A nanobody against a Rhodobacterales DUF1428 domain-containing protein

The target, a DUF1428 domain-containing protein from Rhodobacterales: MYIEAMVAPVKSASKDEYVATSQAMAKLFKQHGALAYCECWGSDVPDGKRTSFPLAVALEKDETCAICFITYPDKATRDSCMEAVMSDPEAEAMFQSLPLDGARMIFGGFETVVSA

The starting nanobody, numbered sequentially along its chain: QVQLQESGGGLVQAGGSLRLSCAASGYTYITYIMGWYRQAPGKEREFVAAIRYSGRTEYADSVKGRFTISRDNAKNTVYLQMNSLKPEDTAVYYCAAALNPFSDLDYWGQGTQVTVSS

A model of the two together, with the target as the first chain:
Amino acid sequence: MYIEAMVAPVKSASKDEYVATSQAMAKLFKQHGALAYCECWGSDVPDGKRTSFPLAVALEKDETCAICFITYPDKATRDSCMEAVMSDPEAEAMFQSLPLDGARMIFGGFETVVSA
Amino acid sequence: QVQLQESGGGLVQAGGSLRLSCAASGYTYITYIMGWYRQAPGKEREFVAAIRYSGRTEYADSVKGRFTISRDNAKNTVYLQMNSLKPEDTAVYYCAAALNPFSDLDYWGQGTQVTVSS
Repeated sequence: MYIEAMVAPVKSASKDEYVATSQAMAKLFKQHGALAYCECWGSDVPDGKRTSFPLAVALEKDETCAICFITYPDKATRDSCMEAVMSDPEAEAMFQSLPLDGARMIFGGFETVVSA
Repeated sequence: QVQLQESGGGLVQAGGSLRLSCAASGYTYITYIMGWYRQAPGKEREFVAAIRYSGRTEYADSVKGRFTISRDNAKNTVYLQMNSLKPEDTAVYYCAAALNPFSDLDYWGQGTQVTVSS
């Protein structure tokens, strides 16, 4: 199983808009082979000293950490899903409408090494 | 890490043509946006052209109709066909890329010199 994960700062006041657009994106990713699409809103996130989720994205006072993780059967499926989504003009419109700061977003792909 | 490698620069007479290439390597994931910027001595770096993974393009007004950007997604390579070159096109041309639709252009090549003589 393969995971794509993202952490982004989102204006706390924009939560409803973020959720609505994320629902449309979730449908698109699942159409192209994603097993699950989970968008999570920061609820109990420590500030940290050396590092933390807030520090990693340079979170500002009026913002919330959002975490997205997308589950795939394997890396090949993740790669083909991302190719299809990045080629889709409708998806481009969704990306442009998401109320997140992409300059501070972090992301990457992960192999599942333990699953219980 | 992502590396951008430009090629195809050189010296050309006014009215001539050059084709620049830029290949992204060191990354097995797609580059969402690739593009070209240029900088003449004493001037700020300026936008020339960009192309998205979908093939959608954007051009600076100063190059429209003369320059054509294209990409080979299988090779993560972008091309800039430069026709009807003018002395004003003389600059260092930089390749740039963004890995996702939300970030700025975070990756830059070292640049290739284009010189247009009259």

All structures and binding outcomes here were predicted by computer, and none was measured.

Trial 1. The predicted effect of mutating the binder's Tyr29 to Arg and Asn100 to Met was neutral. In CDR1, Arg29 gave up tyrosine's packing against target Arg78 and Met82, formed a salt bridge with target Glu4 and touched Phe107, but brought its positive charge near Arg78. In CDR3, Met100 kept target Phe107 and added Met82 and Met86. Gains and costs may have cancelled, and the starting design remained the parent.

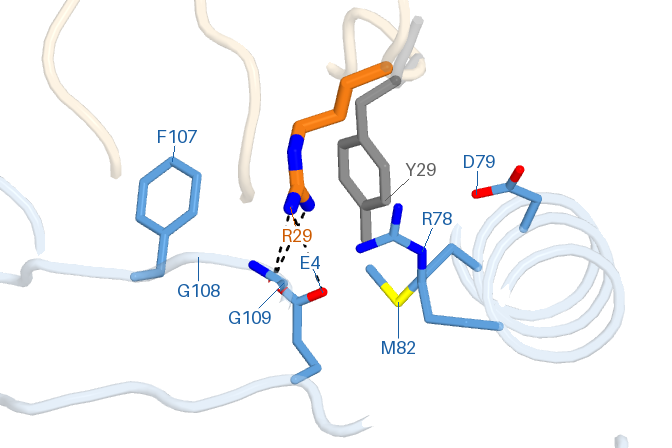
Tyr29 to Arg near target Glu4, Arg78 and Phe107, with the old side chain gray, the new one orange and target residues blue. Dashes in these pictures mark polar contacts in a single prediction; a bond that most other predictions lack is treated as absent in the text.

Trial 2. My read on Thr28 to Asp with Tyr29 to Arg was a probable gain in predicted affinity. Thr28 had only grazed the target's helical Lys75. Asp28 formed a salt bridge with it and a backbone hydrogen bond to target Arg78, despite the like charge of Asp79 nearby. Arg29 again paired with target Glu4, so complementary charges plausibly helped. This design became the parent.

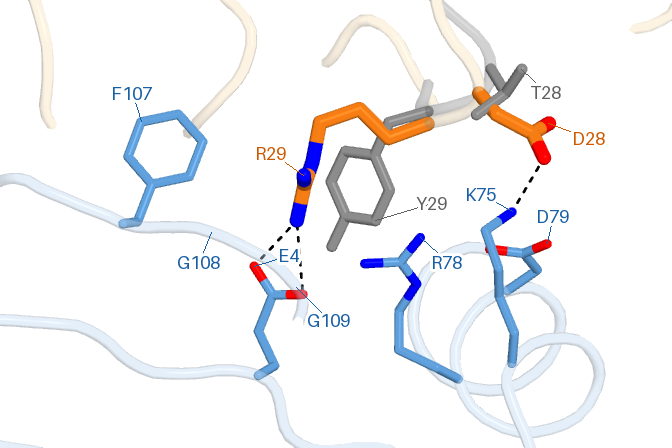
Thr28 to Asp and Tyr29 to Arg beside target Glu4, Lys75 and Arg78.

Trial 3. Under Arg52 to Glu, Tyr53 to Ser, Leu99 to Phe and Phe102 to Leu, predicted binding was far worse. In the parent's CDR2, Arg52 had paired with target Glu92, and Tyr53 had rested on target Glu83 and Met86. The variant could not be placed reliably, so I could only suspect repulsion from Glu92 and lost packing.

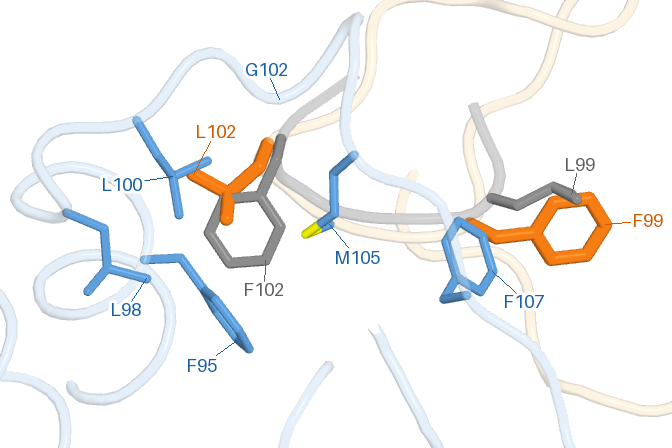
Leu99 to Phe and Phe102 to Leu near target Phe95, Met105 and Phe107.

Trial 4. Bearing Asn100 to Met and Ser103 to Gly, the binder was predicted to hold the target with essentially unchanged strength. Methionine added target Met82 and Met86 to asparagine's contacts with Met105 and Phe107, while binder position 103 stayed peripheral. The extra hydrophobic contact brought no evident benefit, and the parent stayed.

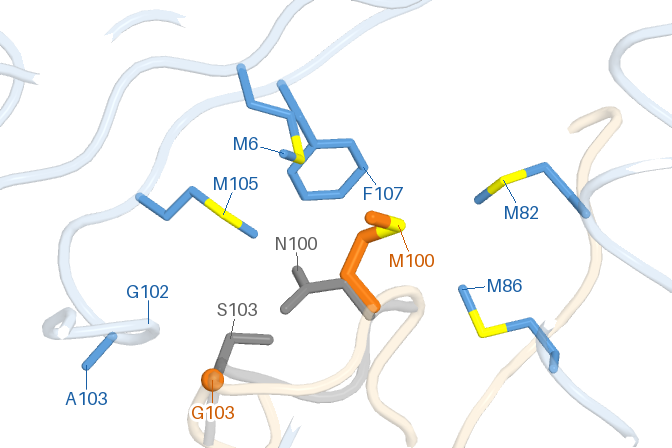
Asn100 to Met and Ser103 to Gly near target Met82, Met86, Ala103 and Phe107.

Trial 5. In this model, Arg29 to Tyr, Arg52 to Gly, Tyr53 to His and Phe102 to Glu appeared to leave the binder far worse at binding. No trustworthy pose emerged. The mutations removed the arginines that paired with target Glu4 and Glu92. They also put a charge where Phe102 had nestled among target Phe95, Leu98, Leu100 and Met105, probably a costly place to bury one.

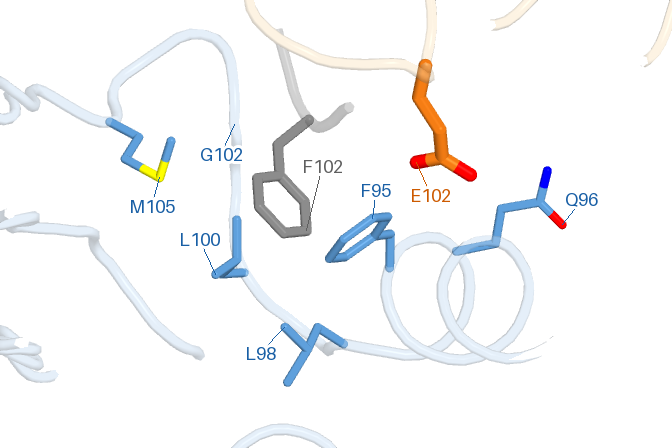
Phe102 to Glu, laid onto the parent's pose, near target Phe95, Leu98, Leu100 and Met105.

Trial 6. The computed effect of Ile30 to Lys and Ser54 to Tyr was neutral. Where serine had touched only target Ser87, Tyr54 also reached Pro89 and hydrogen-bonded to Glu92. But Lys30 lost most of isoleucine's packing against target Met86, and binder Pro101 left that residue too. It may have been an even trade, and neither mutation was kept.

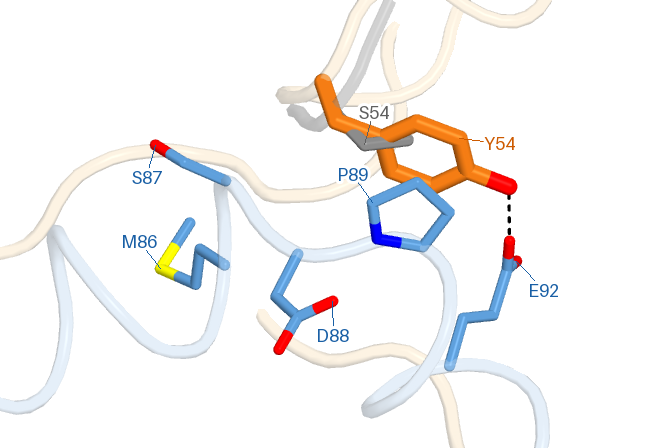
Ser54 to Tyr beside target Ser87, Pro89 and Glu92.

Trial 7. I read Arg52 to Gly, Tyr53 to Trp, Arg56 to Trp and Leu99 to Met as a probable large loss in predicted affinity. Both arginines had formed salt bridges with target Glu92. Removing them while adding two bulky rings might explain the result, but there was no dependable pose to check.

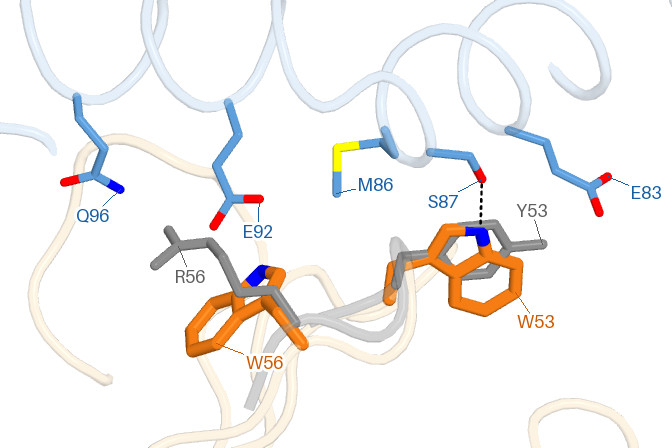
Tyr53 to Trp and Arg56 to Trp near target Glu83, Met86 and Glu92.

Trial 8. Under Asp28 to Thr and Ser103 to Gly, modelled binding was worse. Threonine offered target Lys75 a hydrogen bond in place of the salt bridge, and the backbone bond to target Arg78 disappeared. Gly103 hardly engaged the target and had been part of neutral trial 4, so losing the aspartate was the likelier cause.

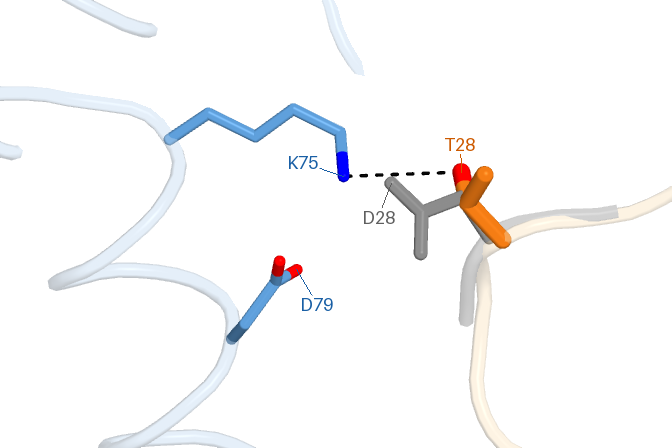
Asp28 to Thr beside target Lys75 and Asp79.

Trial 9. Bearing Tyr32 to Trp and Tyr53 to Trp, the binder was predicted to bind much less strongly. Both rings kept their predecessors' partners, with Trp32 adding target Glu92 and Trp53 hydrogen-bonding to target Ser87. Binder Asp28 lost its backbone bond to target Arg78, but the contacts did not explain so large a drop.

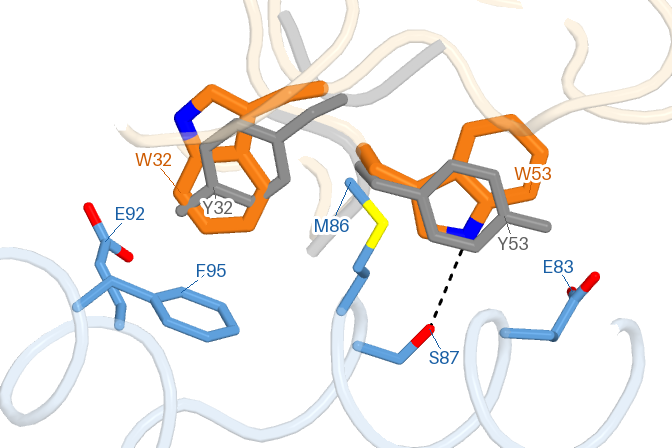
Tyr32 to Trp and Tyr53 to Trp near target Met86, Ser87 and Glu92.

Trial 10. In this model, Arg52 to His and Ser103 to Leu appeared to weaken binding. The shorter, mostly uncharged histidine reduced the salt bridge with target Glu92 to a hydrogen bond and packing, while Leu103 found no lasting partner. This again suggested a need for positive charge at binder position 52, though that was never tested alone.

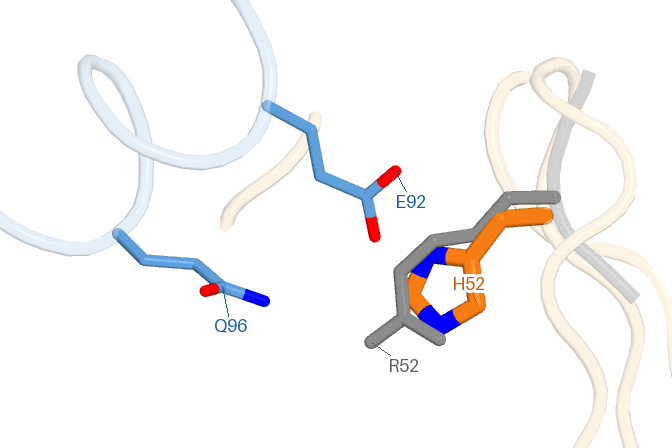
Arg52 to His beside target Glu92 and Gln96.

Trial 11. The predicted effect of Ser54 to Tyr, Asn100 to Met, Phe102 to Val and Ser103 to Gly was an improvement. Tyr54 again reached target Pro89 and Glu92. The smaller Val102 released target Leu98 and Leu100, kept Phe95 and Met105, and added Gln96 and Gly102. Met100 now touched target Phe95, and binder Pro101 gained a backbone hydrogen bond to target Gln96, although Arg56 lost its salt bridge. Perhaps valine let CDR3 settle differently, but no mutation could be credited alone. All four entered the new parent.

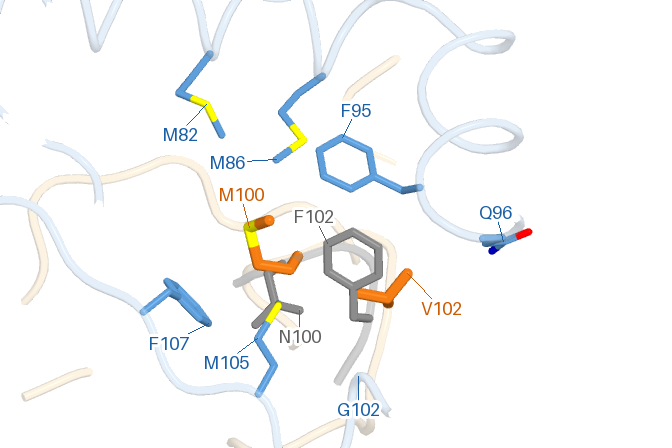
Asn100 to Met and Phe102 to Val near target Phe95, Gln96, Met105 and Phe107.

Trial 12. My read on Tyr32 to Phe, Arg56 to Thr, Leu99 to Pro and Gly103 to Asn was a probable loss in computed affinity. Lacking the hydroxyl, Phe32 could not keep tyrosine's hydrogen bond to target Glu92, and Thr56 lost arginine's faint contact there. Pro99 still touched target Phe107, and Asn103 bonded to the backbone of target Gly102. Poorer pairing with Glu92 was one plausible cause.

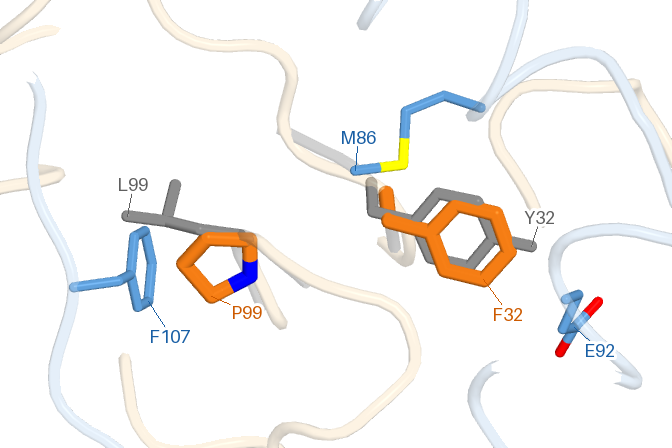
Tyr32 to Phe and Leu99 to Pro near target Met86, Glu92 and Phe107.

Trial 13. Under Arg29 to Ala and Pro101 to Phe, predicted binding was far worse, and no convincing pose was found. Alanine could not replace the salt bridge to target Glu4. Pro101 had sat against target Met86 and Phe95, where a larger residue without proline's backbone constraint might have disturbed CDR3.

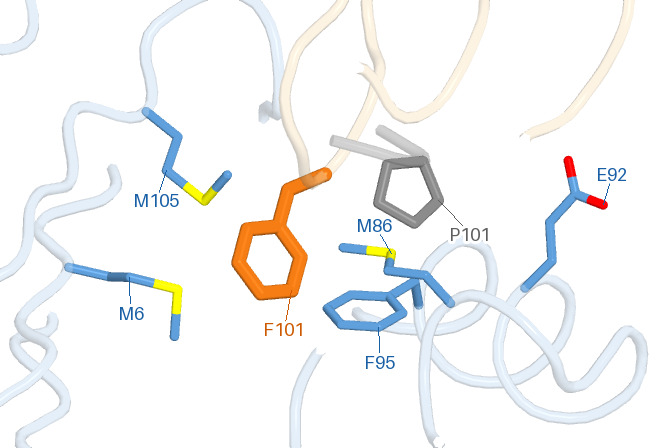
Pro101 to Phe, laid onto the parent's pose, near target Met86, Glu92 and Phe95.

Trial 14. Bearing Ile30 to Lys and Tyr32 to Trp, the binder was predicted to bind more strongly. Lys30 kept target Met86 but let go of Met82 and Glu83. Trp32 retained the hydrogen bond to target Glu92 and extended its packing to Val85 and Phe95. Tryptophan's broad ring and donor nitrogen seemed to suit this partly hydrophobic, partly acidic spot. That cast suspicion on Trp53 in trial 9, although the parent had differed. Both mutations were carried forward.

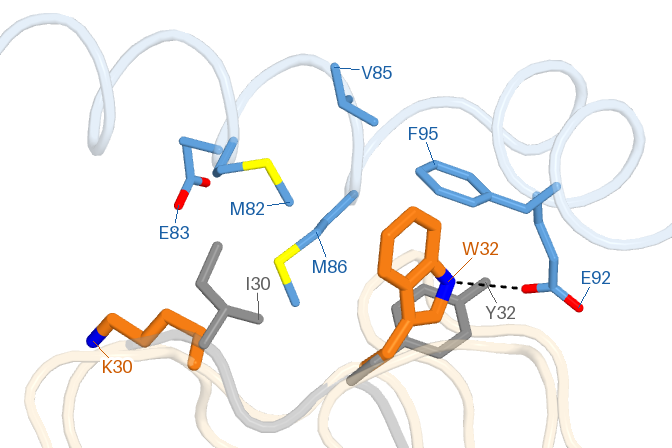
Ile30 to Lys and Tyr32 to Trp near target Val85, Met86, Glu92 and Phe95.

Trial 15. In this model, Val102 to Gly and Asp104 to Tyr appeared to make the binder worse at binding. Glycine abandoned valine's packing against target Phe95 and Gly102, and binder Trp32 lost its hydrogen bond. Tyr104 gained contact with target Gly102 and Ala103, apparently too little to compensate.

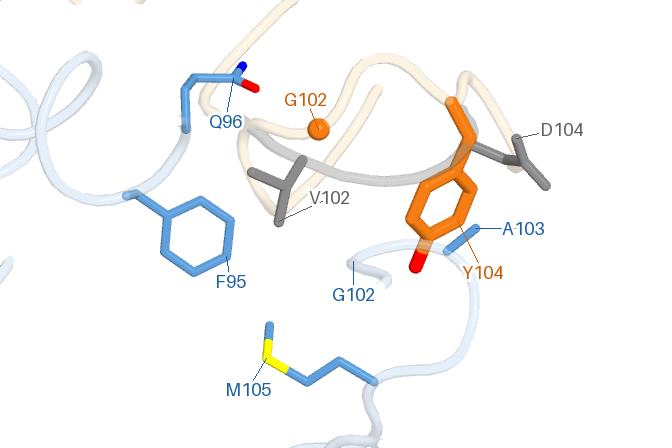
Val102 to Gly and Asp104 to Tyr near target Phe95, Gly102 and Ala103.

Trial 16. The computed effect of Tyr54 to Asp and Asp104 to Trp was a large reduction in binding. Asp54 lost contact with target Pro89 and set a negative charge beside Glu92, where tyrosine had made a hydrogen bond. Binder Trp32 lost its bond to target Glu92 as well. Since Trp104 only skimmed the target, repulsion seemed the likelier explanation.

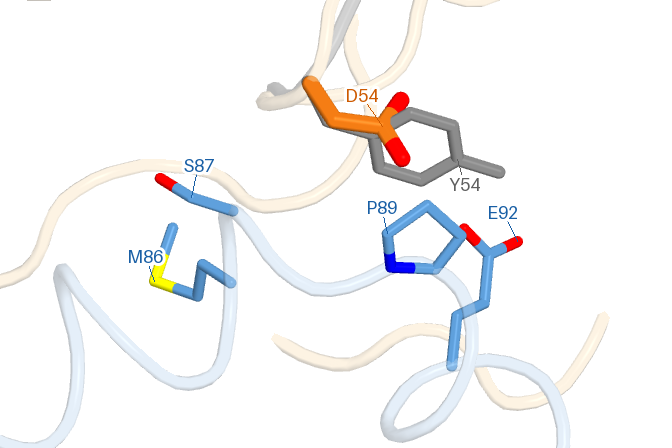
Tyr54 to Asp beside target Ser87, Pro89 and Glu92.

Trial 17. I read Arg29 to Thr, Tyr54 to Leu, Leu99 to Phe and Val102 to Tyr as a probable large loss in predicted affinity. Phe99 kept target Phe107 and Tyr102 reached target Leu100 and Met105, but the pose shifted. The salt bridge to target Glu4 vanished, as did the hydrogen bonds from binder positions 32 and 54 to target Glu92. Hydrophobic contact apparently could not replace these polar anchors.

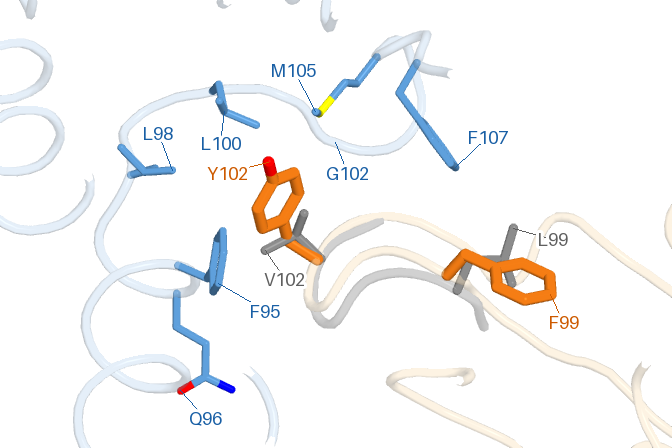
Leu99 to Phe and Val102 to Tyr near target Phe95, Leu100, Met105 and Phe107.

The best design came from trial 14, with a confidently modelled interface and far better predicted binding than the start: QVQLQESGGGLVQAGGSLRLSCAASGYDRKTWIMGWYRQAPGKEREFVAAIRYYGRTEYADSVKGRFTISRDNAKNTVYLQMNSLKPEDTAVYYCAAALMPVGDLDYWGQGTQVTVSS

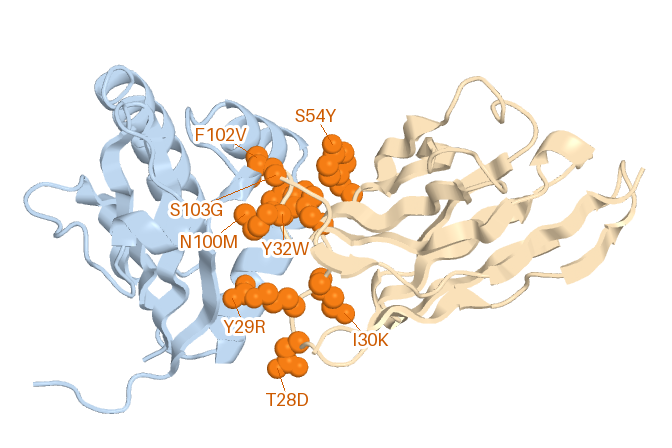
The final complex, with the target pale blue, the binder pale orange and side chains that differ from the start as orange spheres.

So what did this target want? With the caution that mutations always came in groups, the predictions favored complementary charges in CDR1: Asp28 for target Lys75 and Arg29 for target Glu4. They favored surrounding target Glu92 with positive charges and hydrogen-bond donors, supplied by binder Arg52, Arg56, Trp32 and Tyr54. Binder Trp32 and Tyr53 covered the helical Met86 of the target, while the nonpolar Leu99, Met100, Pro101 and Val102 of CDR3 covered target Phe95, Met105 and Phe107.

The predictions disfavored acids facing target Glu92, loss of binder Asp28 or Arg52, replacement of Tyr53 or Pro101, and a charge or glycine at binder position 102. Extra bulk and extra contacts did not reliably improve predicted binding.